The target is a DRBM domain-containing protein from Mycena.

Target sequence, possibly a single domain of the protein: MYYRMAQPQPPPPPRDHNRTQLNNICQRRGDVIEYSDSQTGPLNAAQWTSVVYLNRYEYGRGTGSTKGSAQERAAFQALALIARGY

Starting minibinder: SFREFAREFFALYPSLAAARREFEELFAEFRARFGNSPPRRLRRTFEEIDRDYREFMREVDAALAAQ

The two are predicted to dock like this:
């Protein structure tokens, strides 16, 4: 059971929505999910890149200022492929 | 289905305009990754996803125009 936070405006979307959905799908399908994360860019403006693999095949990749946000963007791409049966 | 995926994504946002903006940004990244030079096995799948996306976004734009 979930309920809204006690605030006057709606909360922002969950930062882990795409990853949570991808995990749930992979559990149902029996897929092995893995994220490969790396930090890139200049030291004072480092950027994270994440690649998501299902059964060792690349399904998506993303970049972000944090590892979590990079993984979230990678998961979006995987979900888009899965939506059409891939 | 793509439509179901998109609806679940849109349900997280407080407004249709906000959801549209975020979804378009994320899909542009997806298109750049898979659409410019898709693997041969993914070409048909990507074309189908891109068609579903365009159809869904036309509906979103119509809904926004009708506010």
């Amino acid at each position: 059971m979930y309920y809204r936070m006690a605030q006057p405006q709606p909360p922002p979307p969950p930062r882990d929505h795409n990853r949570t959905q991808l995990n749930n799908i992979c559990q149902r399908r029996g897929d092995v999910i893995e994220y490969s994360d790396s930090q890139t860019g200049p030291l004072n403006a480092a950027q994270w890149t994440s690649v998501v693999y299902l059964n060792r095949y690349e399904y998506g990749r993303g970049t972000g200022s944090t590892k979590g946000s990079a993984q979230e963007r990678a998961a979006f791409q995987a979900l888009a492929l899965i939506a059409r049966g891939y | 289905s793509f439509r179901e995926f998109a609806r679940e994504f849109f349900a997280l946002y407080p407004s249709l305009a906000a959801a549209r903006r975020e979804f378009e940004e994320l899909f542009a990244e997806f298109r750049a990754r898979f659409g410019n030079s898709p693997p041969r096995r993914l070409r048909r799948t990507f074309e189908e996803i891109d068609r579903d996306y365009r159809e869904f976004m036309r509906e979103v734009d119509a809904a926004l125009a009708a506010q």

Every structure and binding outcome described here is a computational prediction, and none comes from an experiment.

What happens when F5I puts a smaller, branched side chain in the binder's first helix?

Result: The mutation is predicted to impair binding severely. Binder F5 lies against target F76, L79, A80 and A83, whereas isoleucine reaches only F76 and L79. Binder F9 also loses target F76. New contacts, from binder E8 to target H17 and binder F27 to target F76, do not compensate. This hydrophobic patch seems to need the breadth of the ring, and the starting design remains the current lead.

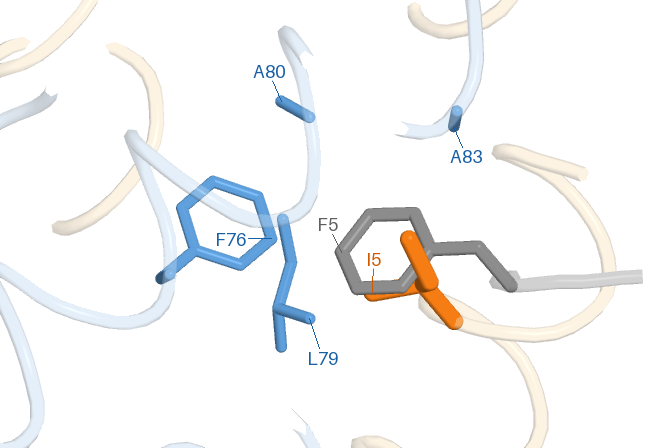
F5I beside target F76, L79, A80 and A83, with the old side chain in gray, the new one in orange and target residues in blue. In every panel, a dashed line is a polar contact in that particular model; the text follows the consensus of the predictions, so the two can differ.

How does Y13F/A18D fare, removing a hydroxyl in the loop after the first helix and adding an acid to the second helix?

Result: This mutant outperforms the starting design in silico. Binder residue 13 rests on target P13 as either tyrosine or phenylalanine, and residue 18 has no lasting contact with the target before or after. The contacts do not explain the gain, and neither mutation can be credited alone. Both are carried forward in the current lead.

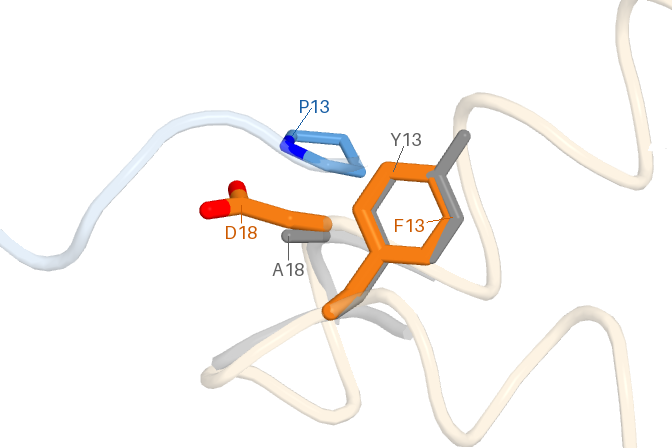
Y13F/A18D, shown with target P13.

What does F27R do, exchanging an aromatic ring for a positive charge in the second helix?

Result: It is predicted to be highly damaging and is dropped. Binder F27 only grazes target F76, yet the arginine mutant cannot be placed reliably on the target. Perhaps the ring supports the binder's own hydrophobic packing, a role that a charged side chain would fill poorly.

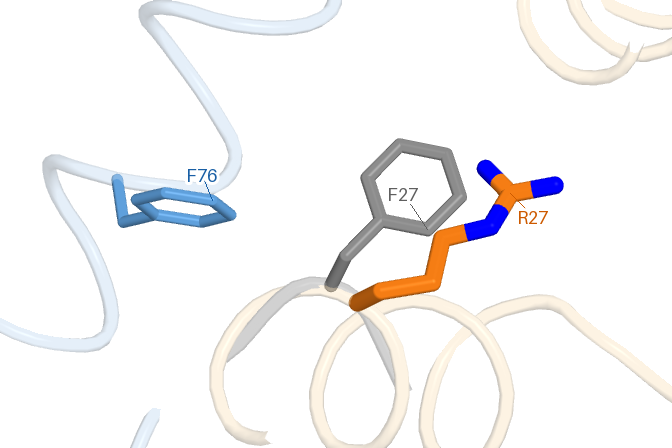
F27R superimposed on the earlier design's pose, with target F76.

And if E48K reverses a charge in the third helix?

Result: The reversal is predicted to destabilize the complex greatly, so E48 stays. In the current lead, binder E48 lies against target R84, with which it forms a salt bridge in the starting design. With lysine, no dependable binding arrangement emerges. Repulsion between the lysine and the target's arginine is a likely cause.

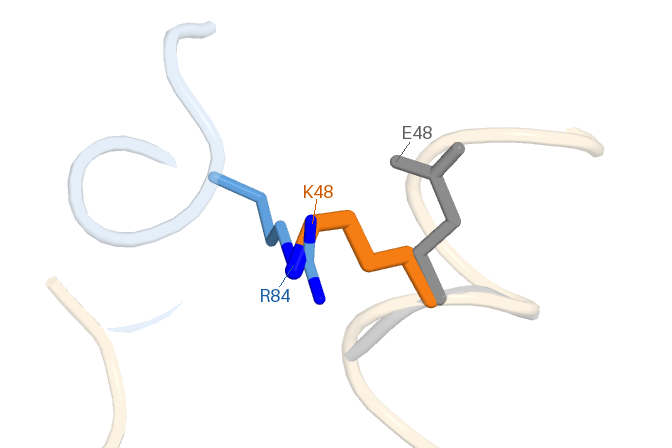
E48K overlaid on the earlier design's pose, beside target R84.

What follows when F23D places a short acid in the second helix?

Result: The mutant underperforms the current lead by a wide margin in silico and is set aside. Binder F23 sits against target F76, but the aspartate meets target R84 in a salt bridge, with the binder docked differently. A new ion pair can thus accompany a poorer design, here probably because the hydrophobic contact holding the original arrangement is gone.

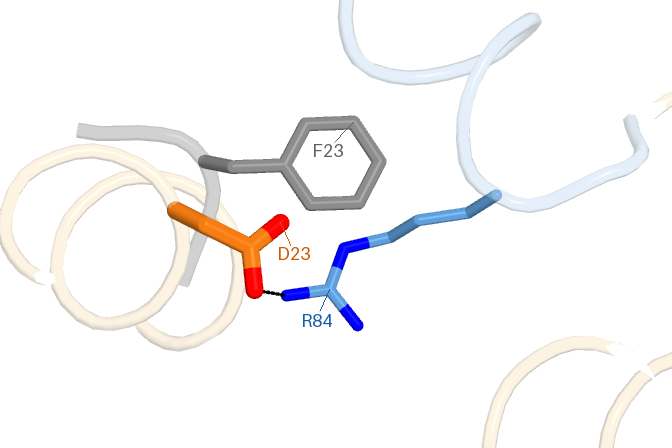
F23D with target R84, the old binder superimposed on the new pose.

How does the complex respond to E25F/L42H, which alters the second and third helices together?

Result: The pair is predicted to be strongly deleterious, and neither mutation is kept. Binder E25 forms a salt bridge with target R73, while phenylalanine merely leans on that arginine, and binder E29 loses its bridge to R73 as well. Histidine at binder position 42 keeps the leucine's contact with target Y86 and adds a hydrogen bond. The lost charge pairing is a plausible cause, but this mutant cannot separate the two mutations.

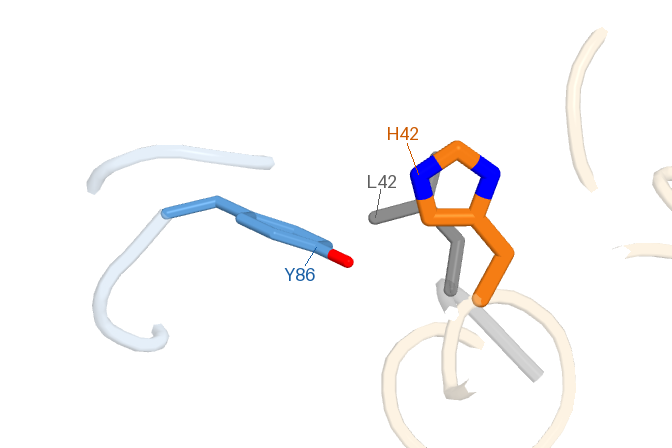
L42H next to target Y86.

What is the effect of I49Q, which brings a polar amide into the third helix?

Result: A large loss of binding is predicted, and the current lead stands. Binder I49 nestles against target L81 and R84, while the glutamine mutant has no trustworthy modelled position. Leucine and the hydrocarbon stem of arginine offer a nonpolar surface, which presumably suits isoleucine better than an amide that needs hydrogen-bond partners.

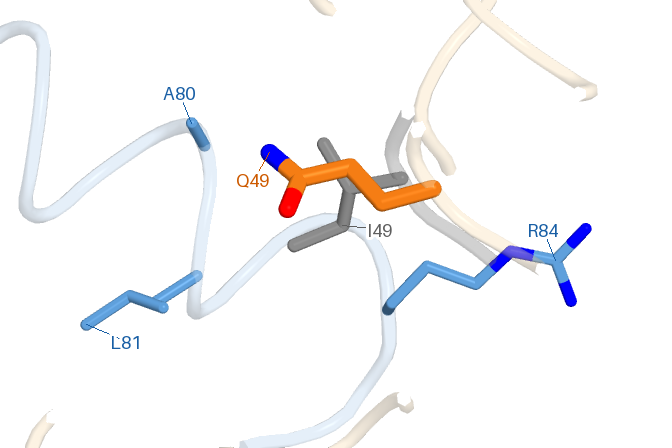
I49Q placed on the earlier design's pose, with target A80, L81 and R84.

Back in the second helix, what if F27W enlarges the aromatic ring?

Result: Tryptophan underperforms phenylalanine in silico and is not adopted. Where binder F27 just brushes target F76, W27 presses against both F76 and A80, but binder F2 loses its packing with target A83. The larger ring may nudge the neighboring helix. Taken with the heavier penalty for arginine, this suggests that the position prefers a hydrophobic group of about phenylalanine's size.

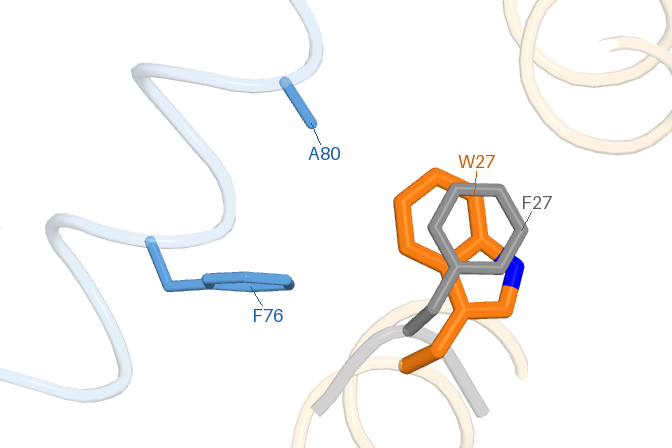
F27W alongside target F76 and A80.

What comes of E25Q, which keeps a second-helix side chain's shape and removes its charge?

Result: The mutation is predicted to impair binding, so the glutamate remains. The salt bridge from binder E25 to target R73 gives way to a glancing contact. Because the two side chains are so alike in size, the charge is probably what matters, a reading that also fits E25F/L42H.

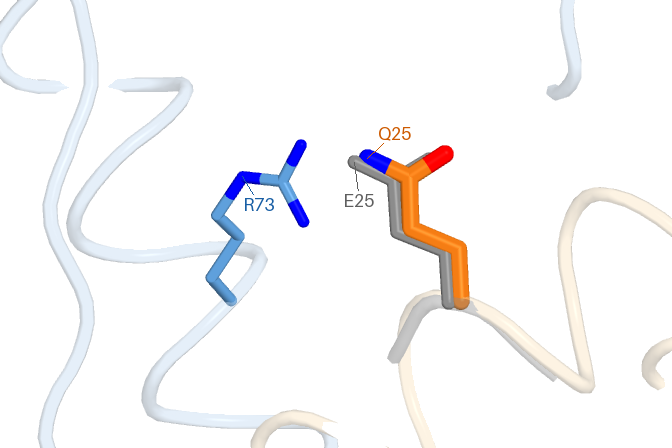
E25Q beside target R73.

One turn along the same helix, how does E29V fare?

Result: Valine is predicted to be very damaging and is discarded. Binder E29 also pairs with target R73, and once it is replaced, the binder's placement becomes uncertain. A short, nonpolar side chain offers neither the reach nor the charge for that salt bridge. Valine is also less at home in a helix, which may add to the cost.

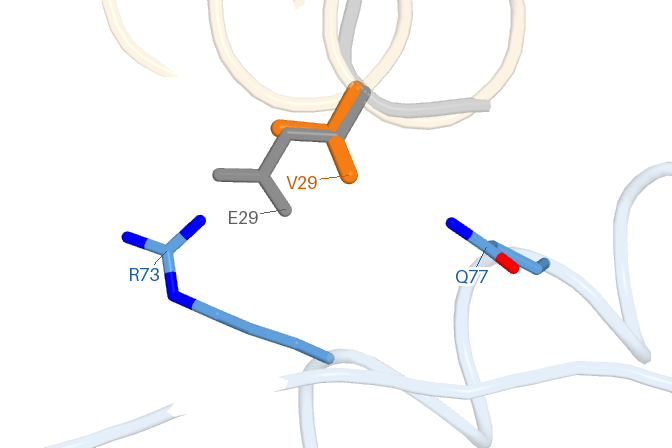
E29V overlaid on the earlier design's pose, with target R73 and Q77.

What happens when I49D introduces a negative charge in the third helix?

Result: This mutant falls far below the current lead in silico. The isoleucine's packing with target L81 and R84 is replaced by no reliably modelled interface. Aspartate could in principle pair with the arginine, but both it and glutamine fare badly here, which points to a need for nonpolar bulk. Binder I49 is retained.

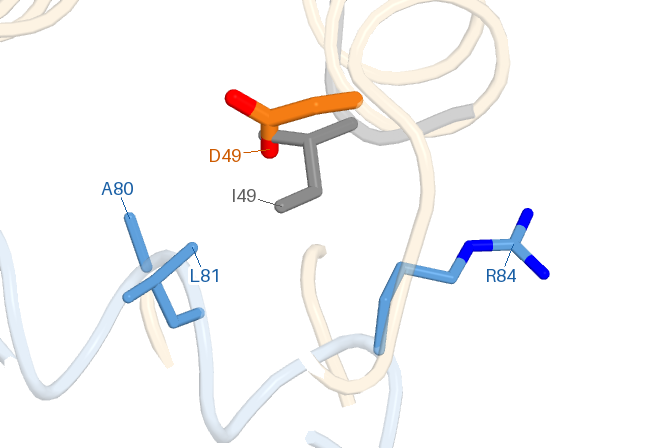
I49D superimposed on the earlier design's pose, with target A80, L81 and R84.

And what of L42K, a lysine near the start of the third helix?

Result: It is predicted to destabilize the complex markedly, and the leucine stays. Binder L42 rests against target Y86. Lysine preserves that contact and adds a hydrogen bond involving the backbone, so the contacts alone do not explain the loss. One possibility is the cost of partly shielding a charge from water where a hydrophobic side chain used to sit.

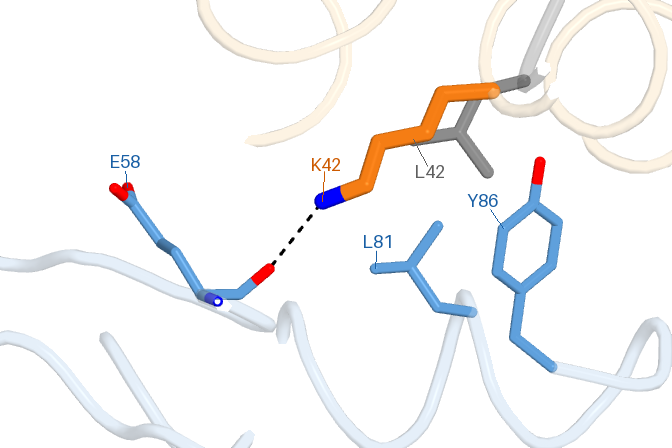
L42K among target E58, L81 and Y86.

What does R33T do, putting a small polar residue late in the second helix?

Result: The mutation is predicted to improve binding and joins the current lead. Binder R33 forms a salt bridge with target E58, but it also lies against target R61, bringing like charges together. Threonine gives up the bridge, still touches R61, and both packs against and hydrogen-bonds to target Q77. Elsewhere, binder T45 gains contact with target R84, while binder F2 loses its packing with target A83. Relief from repulsion and the new hydrogen bond seem to outweigh the losses.

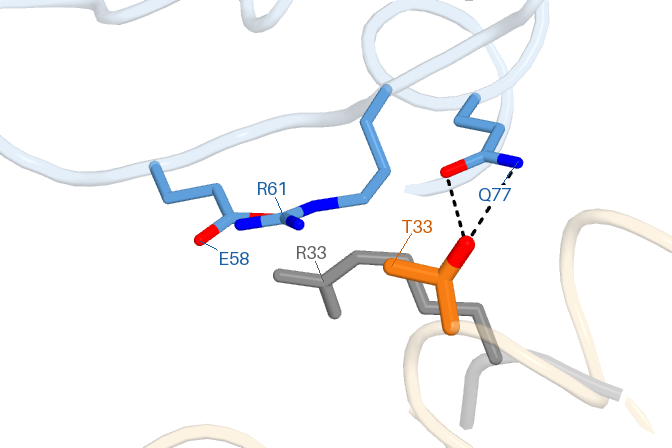
R33T with target E58, R61 and Q77.

How does E8R, a charge reversal in the first helix, compare?

Result: It is predicted to be neutral and is not carried forward. Binder E8 only skims target H17 and Q21, and arginine settles against H17 without a clear benefit. Since opposite charges perform about equally, this position probably contributes little through charge.

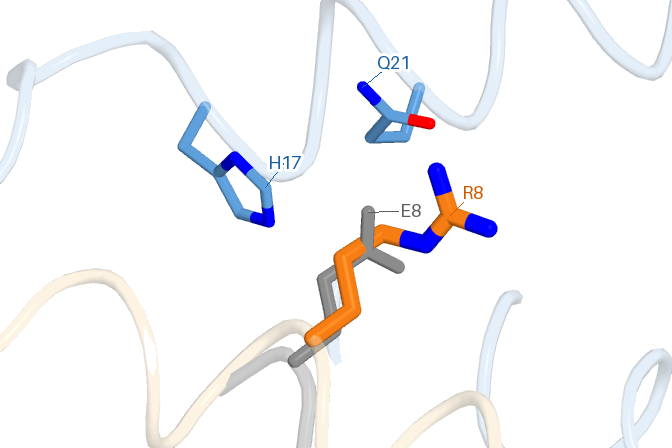
E8R near target H17 and Q21.

What changes when P39N replaces a proline in the loop before the third helix?

Result: Asparagine is predicted to be beneficial, and this mutant becomes the current lead. Binder P39 has no persistent contact with the target, and N39 only just reaches target Y86. The clearer changes lie elsewhere: binder E29 now packs against target G62 and hydrogen-bonds to T63, and binder T45 meets target Y86. A backbone hydrogen bond between binder F2 and target A83 disappears. Removing proline's backbone constraint may let the adjoining helices sit more favorably.

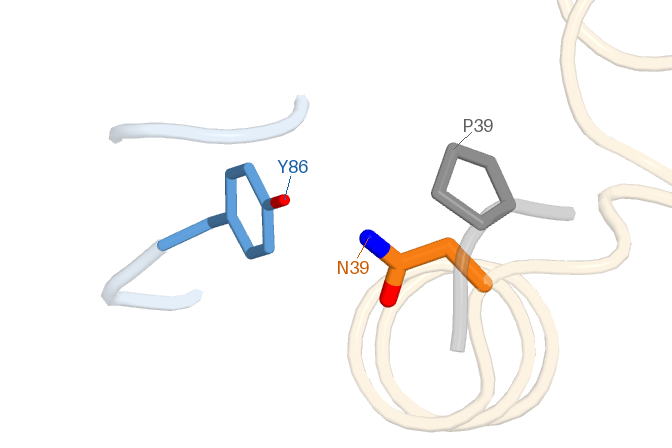
P39N shown with target Y86.

What is the effect of F30Y, which adds just a hydroxyl in the second helix?

Result: Binding is predicted to be sharply impaired, so the mutation is dropped. Binder F30 fits against target Q77, A80 and L81, and tyrosine loses L81. Binder E29 also loses its backbone hydrogen bond with target Q77, binder T33 its packing with Q77, and binder F34 its contact with target Y59. Binder I49 does gain target A80. The site appears too snug or too nonpolar to take the hydroxyl without disturbing its neighbors.

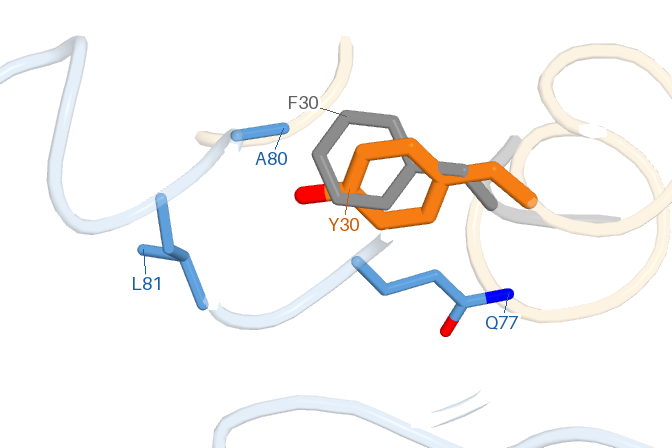
F30Y beside target Q77, A80 and L81.

How does F30L/T45R fare, with a smaller hydrophobe in the second helix and an arginine in the third?

Result: The pair underperforms the current lead in silico, and neither mutation is kept. Leucine retains target Q77 but misses A80 and L81. Binder T45 touches target R84 and Y86, whereas arginine keeps only Y86. Binder E29 lets go of target G62 and T63, although hydrogen bonds form from binder F2 to target A83 and from binder E48 to target Y86. Poorer filling at position 30, a positive charge near target R84, or both could be responsible.

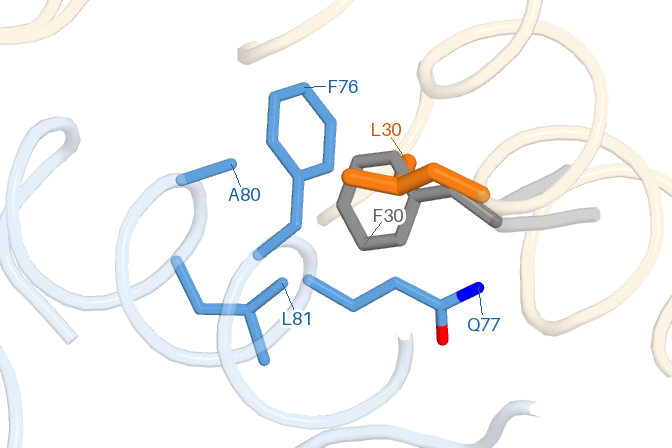
F30L with target F76, Q77, A80 and L81.

The best design overall is Y13F/A18D/R33T/P39N. It far outperforms the starting design in silico, and its interface is modelled with confidence.

Final sequence: SFREFAREFFALFPSLADARREFEELFAEFRATFGNSPNRRLRRTFEEIDRDYREFMREVDAALAAQ

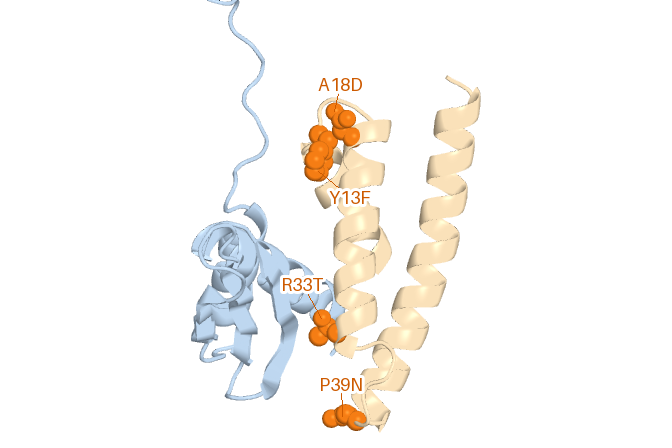
The whole final complex, with the target in pale blue, the binder in pale orange and the side chains that differ from the start as orange spheres.

What, then, does this target want from a binder? The predictions favor close hydrophobic cover of the target helix bearing F76, L79, A80, L81 and A83. That means phenylalanine at binder positions 5, 23 and 30, with F27 beside them, isoleucine at 49 against target L81 and R84, and leucine at 42 against target L81 and Y86. Binder F9, L26 and F34 extend this surface, though no mutant tests them.

Around that center, the predictions favor acids facing two of the target's arginines: binder E25 and E29 at R73, and binder E48 at R84. Near target R61 and Q77, a small, neutral hydrogen-bonding threonine is preferred to arginine at binder position 33. Asparagine at loop position 39 and the Y13F/A18D pair are favored too, perhaps indirectly.

The predictions argue against putting polar or charged groups in the hydrophobic positions, resizing the well-fitted rings, and removing or reversing the charges that face target R73 and R84. An added contact is a poor guide on its own, since several mutants gain one and are still predicted to bind more weakly.